Mutating a minibinder against a DUF1232 domain-containing protein from Desulfosarcina ovata

Target sequence: MADLFPEGLTKKEFDLLNRCSNEISDTPLDDLLKQAARHLEKVRCAHTENLFVNFKLARHIYQTFQRVTDEWENIPSHGKPWLKGMIRYFTLSSDLECDFTSPIGFDDDVEIMNACLRLAGREDLCIDPEDFDDV

Starting binder: MSELERLERIAKYAAKLFNRHLDHEELARQLRIFVPSPEDFQELRAMTAREMRIQRREAAAQQ

In silico complex, binder last:
């Protein structure tokens, strides 16, 4: 098929991811990573005041972004816009979940990340958010 | 009732409130009062997350 896209997402999740991917198609990857790092710092700060925040999971998601970007040249070209959109989606404060201050606030981020990773041939990096319920 | 059973009841209640998109900061503060032990609170966090997913799956199945 000439057009490949992430699968396994709800319509709302896909529509948001698709908008993210389109909005940042021209954004340098390094800028997206800086935005994600700033968002991770917001999550860390929120966790100090609200222990329900799953900072461990948020940190792992960011580290996954770093691992993918370390081997960016090996990523199939059809997957790159979606991976950028995934990173942008992570920086959004509130999407389909209550927000990152909920104990499951990153579950949709994981679903989106896993879908983009599968499309990009990096199923080895997919995770189950339940493995991060312990803090 | 056992401490585990108490935590399970609190987790079910907390999950309902988190899933209704209530003030998360205030809810977290109130739960700290009910569960002051750091060790028990850590278990409560994990139990609440699990219960939120169960409640969401049940709600989706009823649609």
């Amino acid at each position: 098929m000439a057009d490949l896209f992430p699968e396994g997402l709800t319509k709302k999740e896909f529509d948001l991811l698709n908008r993210c991917s389109n909005e940042i198609s021209d954004t340098p990857l390094d800028d997206l990573l800086k935005q994600a790092a700033r968002h991770l710092e917001k999550v860390r700060c929120a966790h100090t005041e609200n222990l329900f925040v799953n900072f461990k999971l948020a940190r792992h998601i960011y580290q996954t972004f770093q691992r993918v970007t370390d081997e960016w040249e090996n990523i199939p070209s059809h997957g790159k816009p979606w991976l950028k959109g995934m990173i942008r989606y992570f920086t959004l404060s509130s999407d389909l979940e209550c927000d990152f201050t909920s104990p499951i606030g990153f579950d949709d981020d994981v679903e989106i990340m896993n879908a983009c990773l599968r499309l990009a041939g990096r199923e080895d990096l997919c995770i189950d958010p339940e493995d991060f319920d312990d803090v | 009732m056992s401490e585990l059973e108490r935590l399970e009841r609190i987790a079910k209640y907390a999950a309902k409130l988190f899933n209704r998109h209530l003030d998360h900061e205030e809810l977290a503060r109130q739960l700290r009062i009910f569960v002051p032990s750091p060790e028990d609170f850590q278990e409560l966090r994990a139990m609440t997350a699990r219960e939120m997913r169960i409640q969401r799956r049940e709600a989706a199945a009823q649609q």

The site consists mostly of target loops, with hydrophobic L51, F52, P103 and I104 alongside acidic E97, D99, D107 and D133. All three binder helices touch it. Structures and changes in binding are computed predictions throughout, not laboratory measurements.

Each round mutates the best design so far. Residues belong to the binder unless marked as the target's.

Problem 1. How would you describe the impact of F18L, H21M, F41Y and A46H on binding?

Solution. Strongly negative, by prediction. Originally, F18 in helix 1 and F41 in helix 3 both meet target F52, while A46 rests against target D133. Reshaping those contacts may spoil the fit, but the variant cannot be placed reliably. The starting design stays.

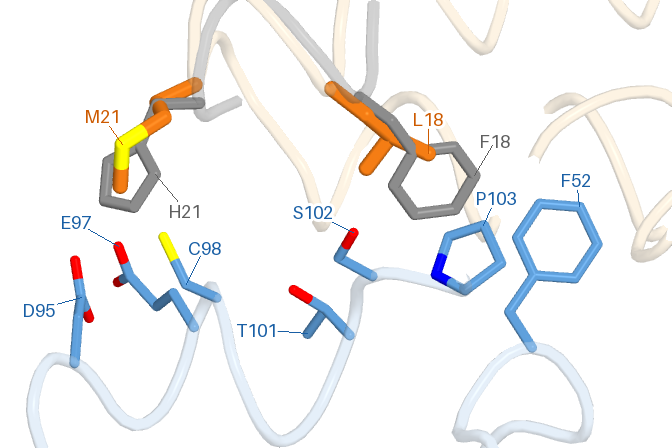
F18L and H21M near target F52, E97 and P103, with old side chains gray, new ones orange and target residues blue. Throughout, dashed lines are the polar contacts of just the one model drawn; the text follows the consensus of the predictions, so the two can differ.

Problem 2. Tell me plainly whether F18V, A28Y, Q42S and R45Q help or harm binding.

Solution. They harm predicted binding. The binder sits differently, and all four positions lose their contacts, including the hydrogen bond from R45 to the backbone of target L51. Tyrosine may be too large where A28, in helix 2, fits against target N50 and F52.

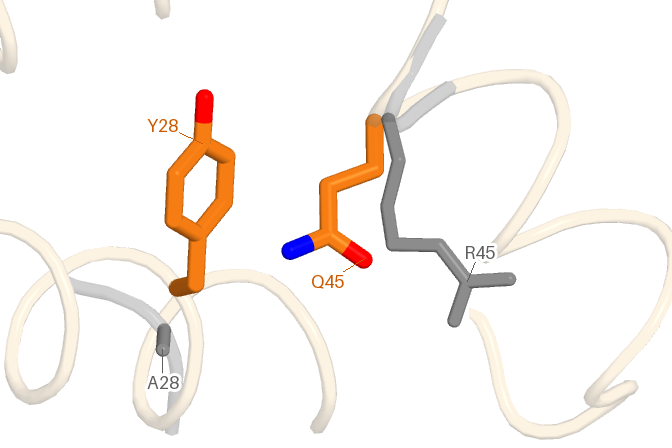
R45Q and A28Y, with no target residue near enough to draw.

Problem 3. Could H21F, L31H, F41M and L44V boost affinity for the target?

Solution. No, predicted binding falls sharply, and no dependable arrangement emerges. L31, F41 and L44 originally gather around target F52. A polar histidine, a lost ring and a shorter valine plausibly make a poorer hydrophobic pocket for it.

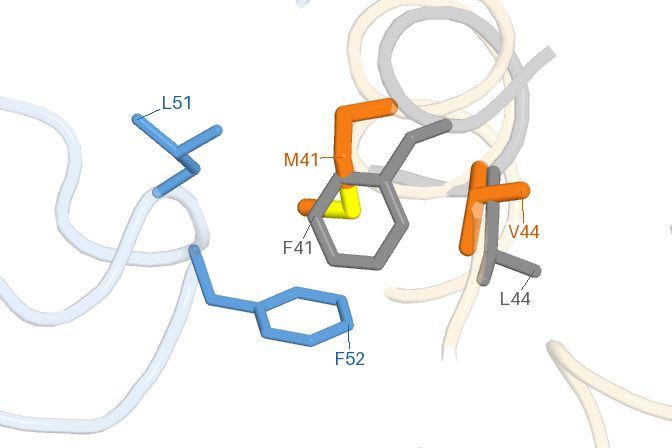
F41M and L44V beside target L51 and F52.

Problem 4. Do F18L, Q42M, L44F and R57V strengthen binding?

Solution. No, modelled binding gets much weaker. F44 still meets target F52, and M42 target V135. L18 keeps target F52 and P103 but loses target S102, while A28 separates from target N50 and F52. Helix 3 gains contacts, which apparently do not compensate.

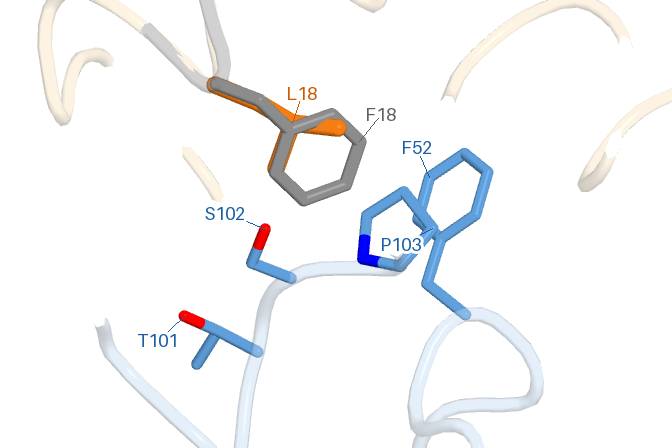
F18L beside target F52, S102 and P103.

Problem 5. What impact do N19D, R32V, R53Y and R56Y have on binding?

Solution. A very negative one is predicted. In the starting design, R53 forms salt bridges with target D107 and D133, and R56 with target E97. Neutral tyrosines cannot replace those charge pairs, which may explain why the binder shifts and neither ring finds a lasting contact.

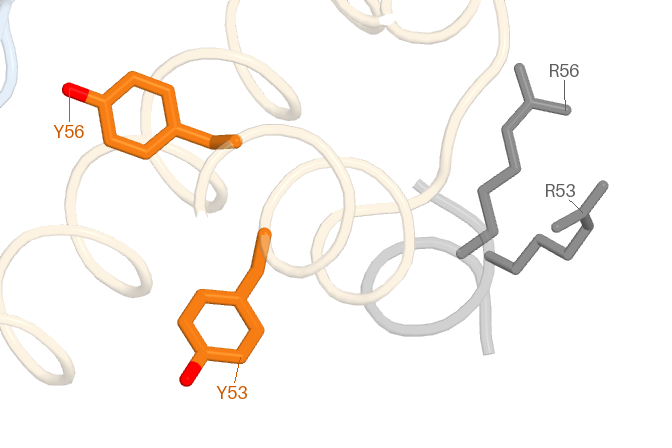
R53Y and R56Y, with no target residue within drawing range.

Problem 6. Do E3R, H24N and L44F help or harm binding?

Solution. They help, according to the prediction, and all three are carried forward. N24 keeps histidine's hydrogen bond to target T101 but gives up target D99 and S102. F44 meets target F52 as leucine does, perhaps fitting more snugly, and R3 has no stable partner. The contacts do not establish which mutation matters, and L44F also appears in the losing round 4.

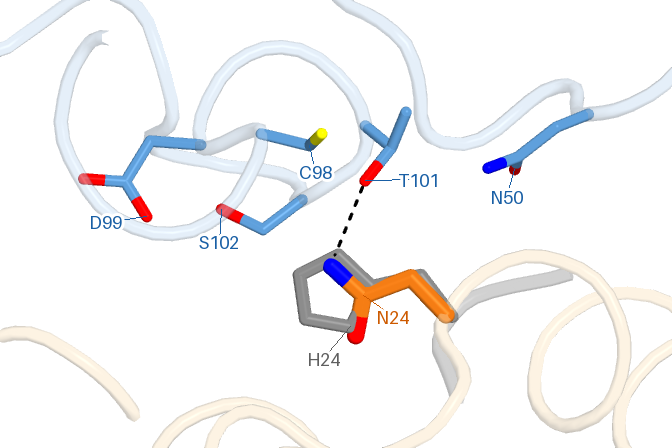
H24N near target D99, T101 and S102.

Problem 7. Could A28E, F41Y and F44D raise affinity?

Solution. No, binding is expected to drop far below that of the round 6 design, with no reliable placement. All three original residues touch target F52. Burying two carboxylates beside that nonpolar ring is probably costly.

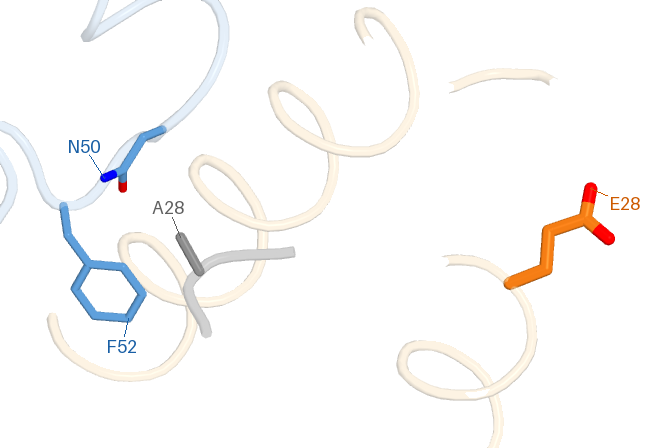
A28E beside target N50 and F52.

Problem 8. Do F18M, F41K, Q42R and R45N tighten binding?

Solution. No, computed binding is far weaker, and the binder's position is uncertain. Two rings that meet target F52 disappear, one replaced by a charge. Asparagine is also probably too short to reproduce the hydrogen bonds R45 now makes to the target backbone at L51 and D133.

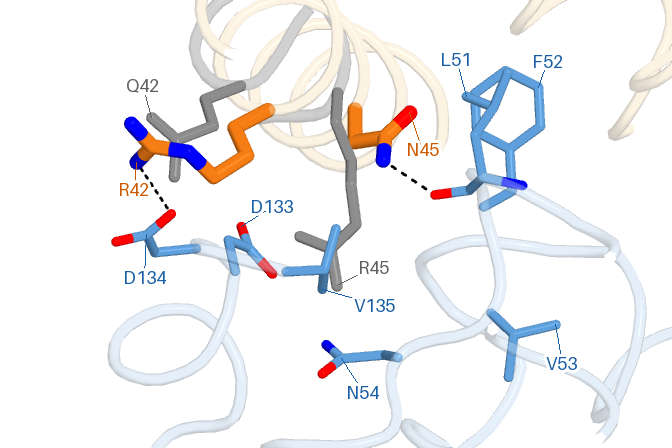
R45N and Q42R near target L51, F52, D133 and V135.

Problem 9. How do A28G, L31I, R32E and R53T affect binding?

Solution. Very negatively, by prediction. The binder repositions, and of these four only I31 holds a contact, with target F52. Position 32 leaves target L51, and position 53 loses its salt bridges to target D107 and D133. Removing two arginines while adding a glutamate may suit this acidic site poorly.

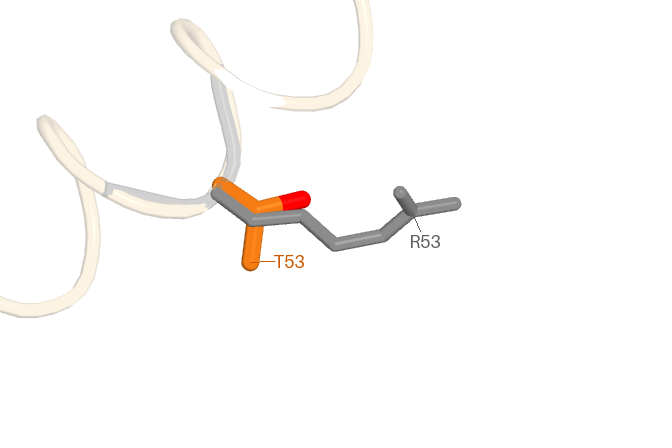
R53T, with no target residue close enough to show.

Problem 10. Tell me plainly whether A28D, R45K and R56S help or harm.

Solution. They greatly harm predicted binding. The binder settles differently, with positions 28 and 45 leaving target F52 and position 56 leaving target I104. Lysine preserves the charge of R45 but lacks its branched hydrogen-bonding group, though the new charge at 28 could equally be responsible.

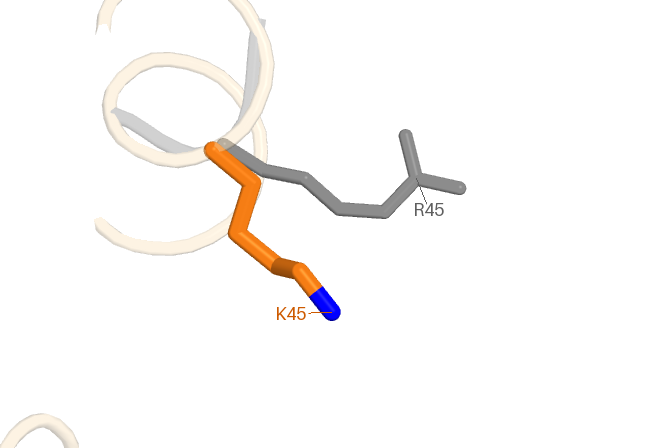
R45K, with no target residue near enough to appear.

Problem 11. Could R32E, A46V and A49G boost binding?

Solution. No, they are predicted to reduce it. E32 still touches target L51, V46 still meets target D133, and G49 grazes target P103 and I104. Binder H21 even gains a hydrogen bond to target D99, so the contacts do not explain the loss. Charge reversal or a helix loosened by glycine might.

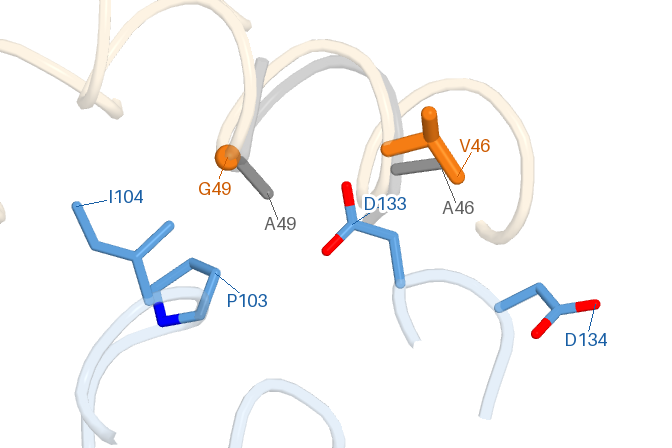
A46V and A49G near target P103, I104 and D133.

Problem 12. Do F18Y, A28F and A49K strengthen binding?

Solution. No, modelled binding gets much weaker, with no trustworthy arrangement. Each mutation enlarges a side chain near target F52 or P103. Crowding is a reasonable guess, particularly where the two alanines sit.

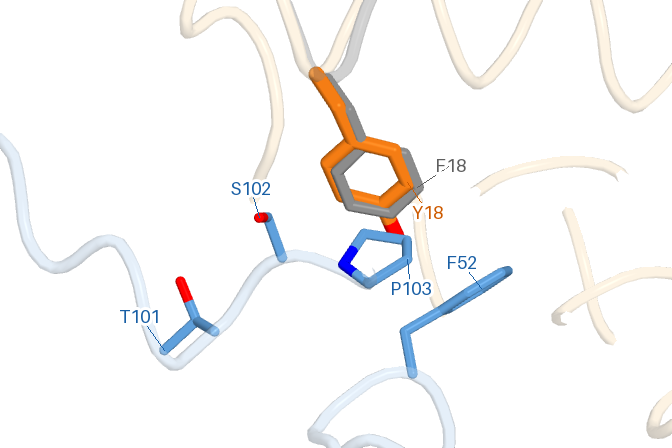
F18Y near target F52, T101 and P103.

Problem 13. How would you describe the impact of A14G, F34L, P38L and A49S?

Solution. Positive, by prediction, and all four join the best design so far. Positions 14 and 34 make no lasting target contact before or after. L38 newly brushes target L51, S49 grazes target P103, I104 and D133 as alanine does, and F18 loses target S102. These small differences do not explain the gain; the helices may settle together differently.

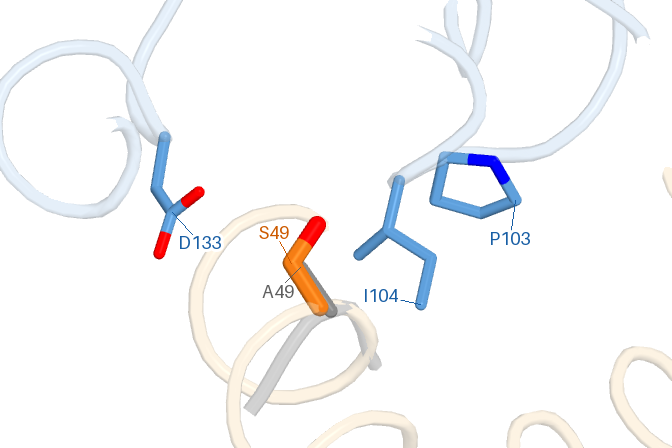
A49S beside target P103, I104 and D133.

Problem 14. Do K16R, F18Y, A28G and S49A help or harm binding?

Solution. They do severe predicted harm relative to the round 13 design. Y18 gains a hydrogen bond to the backbone of target T101, but N24 loses its hold on that residue, and G28 only skims target N50 and F52. The new bond seems a poor trade for the contacts lost along helix 2.

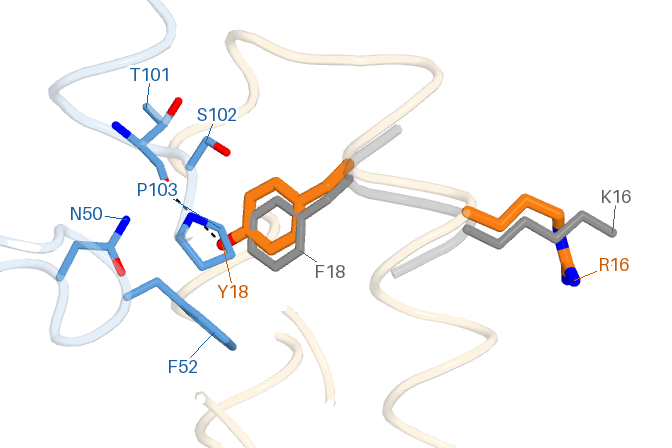
F18Y and K16R, with target F52, T101 and P103.

Problem 15. Could K12T, F18Y and E25L improve affinity?

Solution. No, computed binding drops steeply, and the variant has no reliable placement. Beforehand, F18 meets target F52 and P103, E25 lies against target T101, and K12 has no steady partner. The tyrosine hydroxyl may be hard to accommodate, but its effect is not isolated.

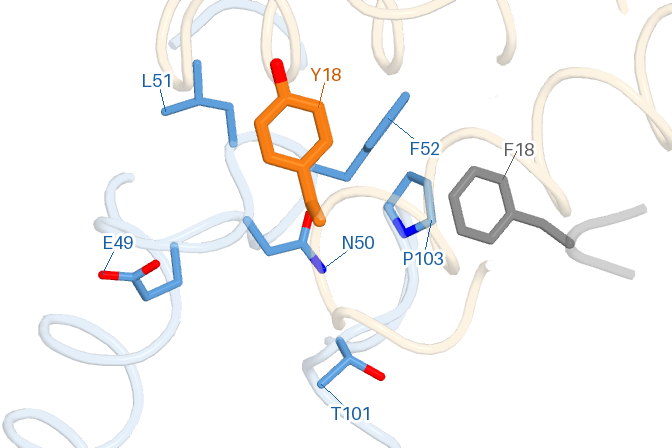
F18Y with target N50, F52, T101 and P103.

Problem 16. Do E25F, F41D, Q42E and R53F make binding stronger?

Solution. No, it is predicted to be far weaker, leaving the binder's position unresolved. Aspartate replaces the ring against target L51 and F52, and phenylalanine removes the charge paired with target D107 and D133. Both hydrophobic packing and electrostatic attraction probably suffer.

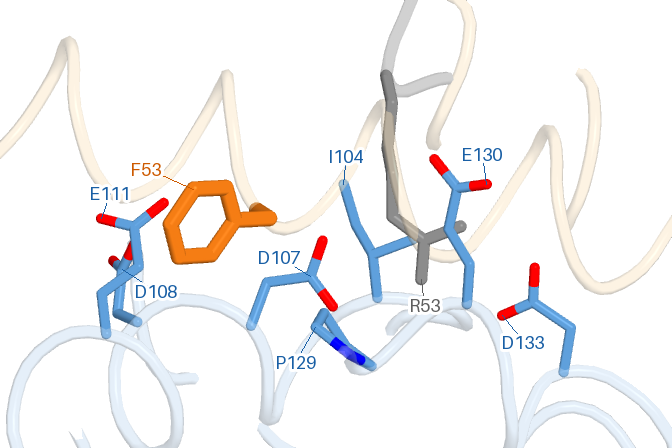
R53F near target I104, D107, E130 and D133.

Problem 17. What is the impact of K16R, F18Y and E51T on binding?

Solution. Strongly negative in the prediction, with no dependable complex. Neither K16 nor E51 holds on to the target, so suspicion falls on the hydroxyl added beside target F52 and P103. The other mutations could still act through the binder's fold.

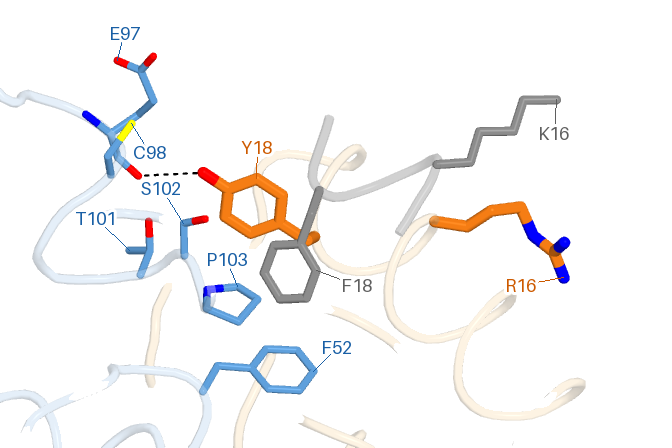
F18Y and K16R, with target F52, E97 and P103.

Problem 18. Tell me plainly whether F18I, A28S, R45S and R56F help or harm.

Solution. They badly harm modelled binding, and no clear placement emerges. In the best design so far, R45 hydrogen-bonds to the target backbone at L51, F52, P103 and D133. Serine is unlikely to span that network, and losing the F18 ring may add to the cost.

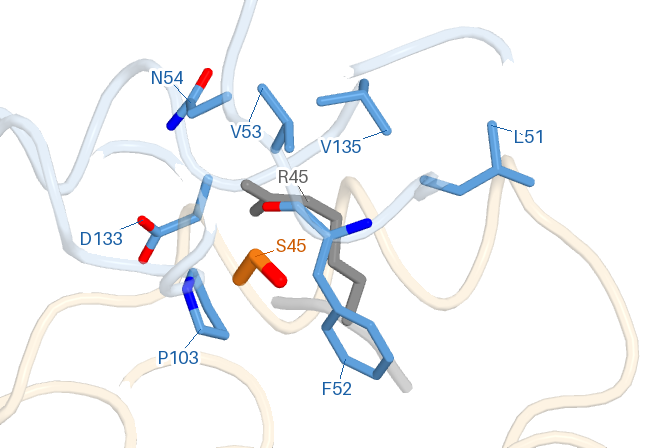
R45S among target L51, F52, P103 and D133.

Problem 19. Could F18Y, E25L and T48V boost affinity?

Solution. No, they are expected to reduce it. L25 keeps the contact with target T101 and V48 the one with target F52, whereas Y18 retains target P103 but loses target F52. This again suggests that phenylalanine fits better at 18, although tyrosine is never tried alone.

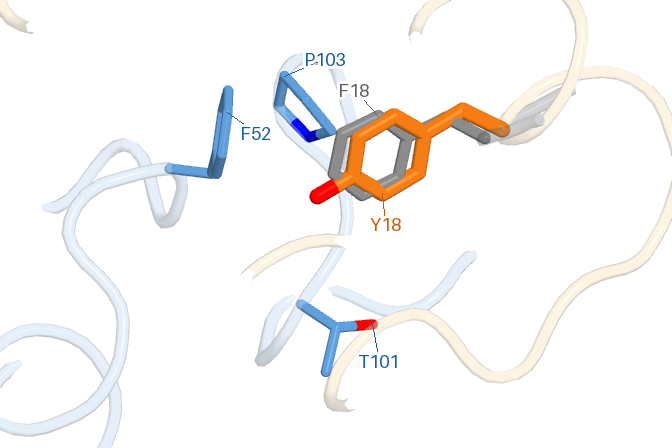
F18Y beside target F52, T101 and P103.

The best design overall comes from round 13 and carries E3R, A14G, H24N, F34L, P38L, L44F and A49S. It is predicted to bind better than the start, with a confidently modelled interface.

Final binder: MSRLERLERIAKYGAKLFNRHLDNEELARQLRILVPSLEDFQEFRAMTSREMRIQRREAAAQQ

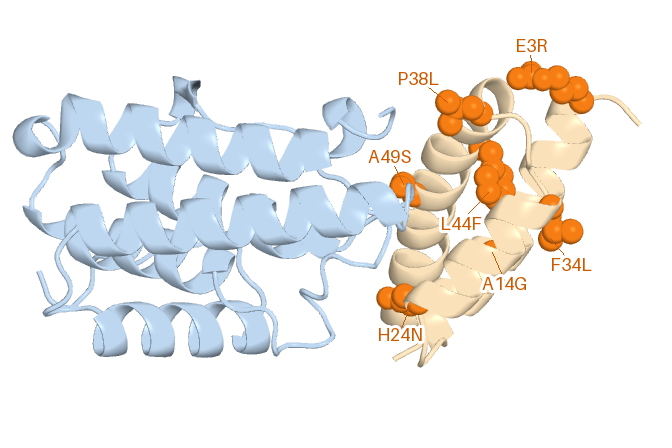
The final complex, with the target pale blue, the binder pale orange and side chains that differ from the start as orange spheres.

The predictions favor a binder that encloses target F52 with phenylalanines at 18, 41 and 44, supported by L31, T48 and a small alanine at 28, while M52 covers target P103 and I104. Around this core they favor a hydrogen-bonding residue at 24 for target T101, arginine at 45 to reach the target backbone, arginine at 53 to pair with target D107 and D133, and the long R56 against target I104.

They disfavor charged or polar replacements in the pocket around target F52, tyrosine or nonaromatic residues at 18, bulk or glycine at 28, and removal of the interface arginines. Because every round changes several residues, these preferences are inferred from combinations of mutations.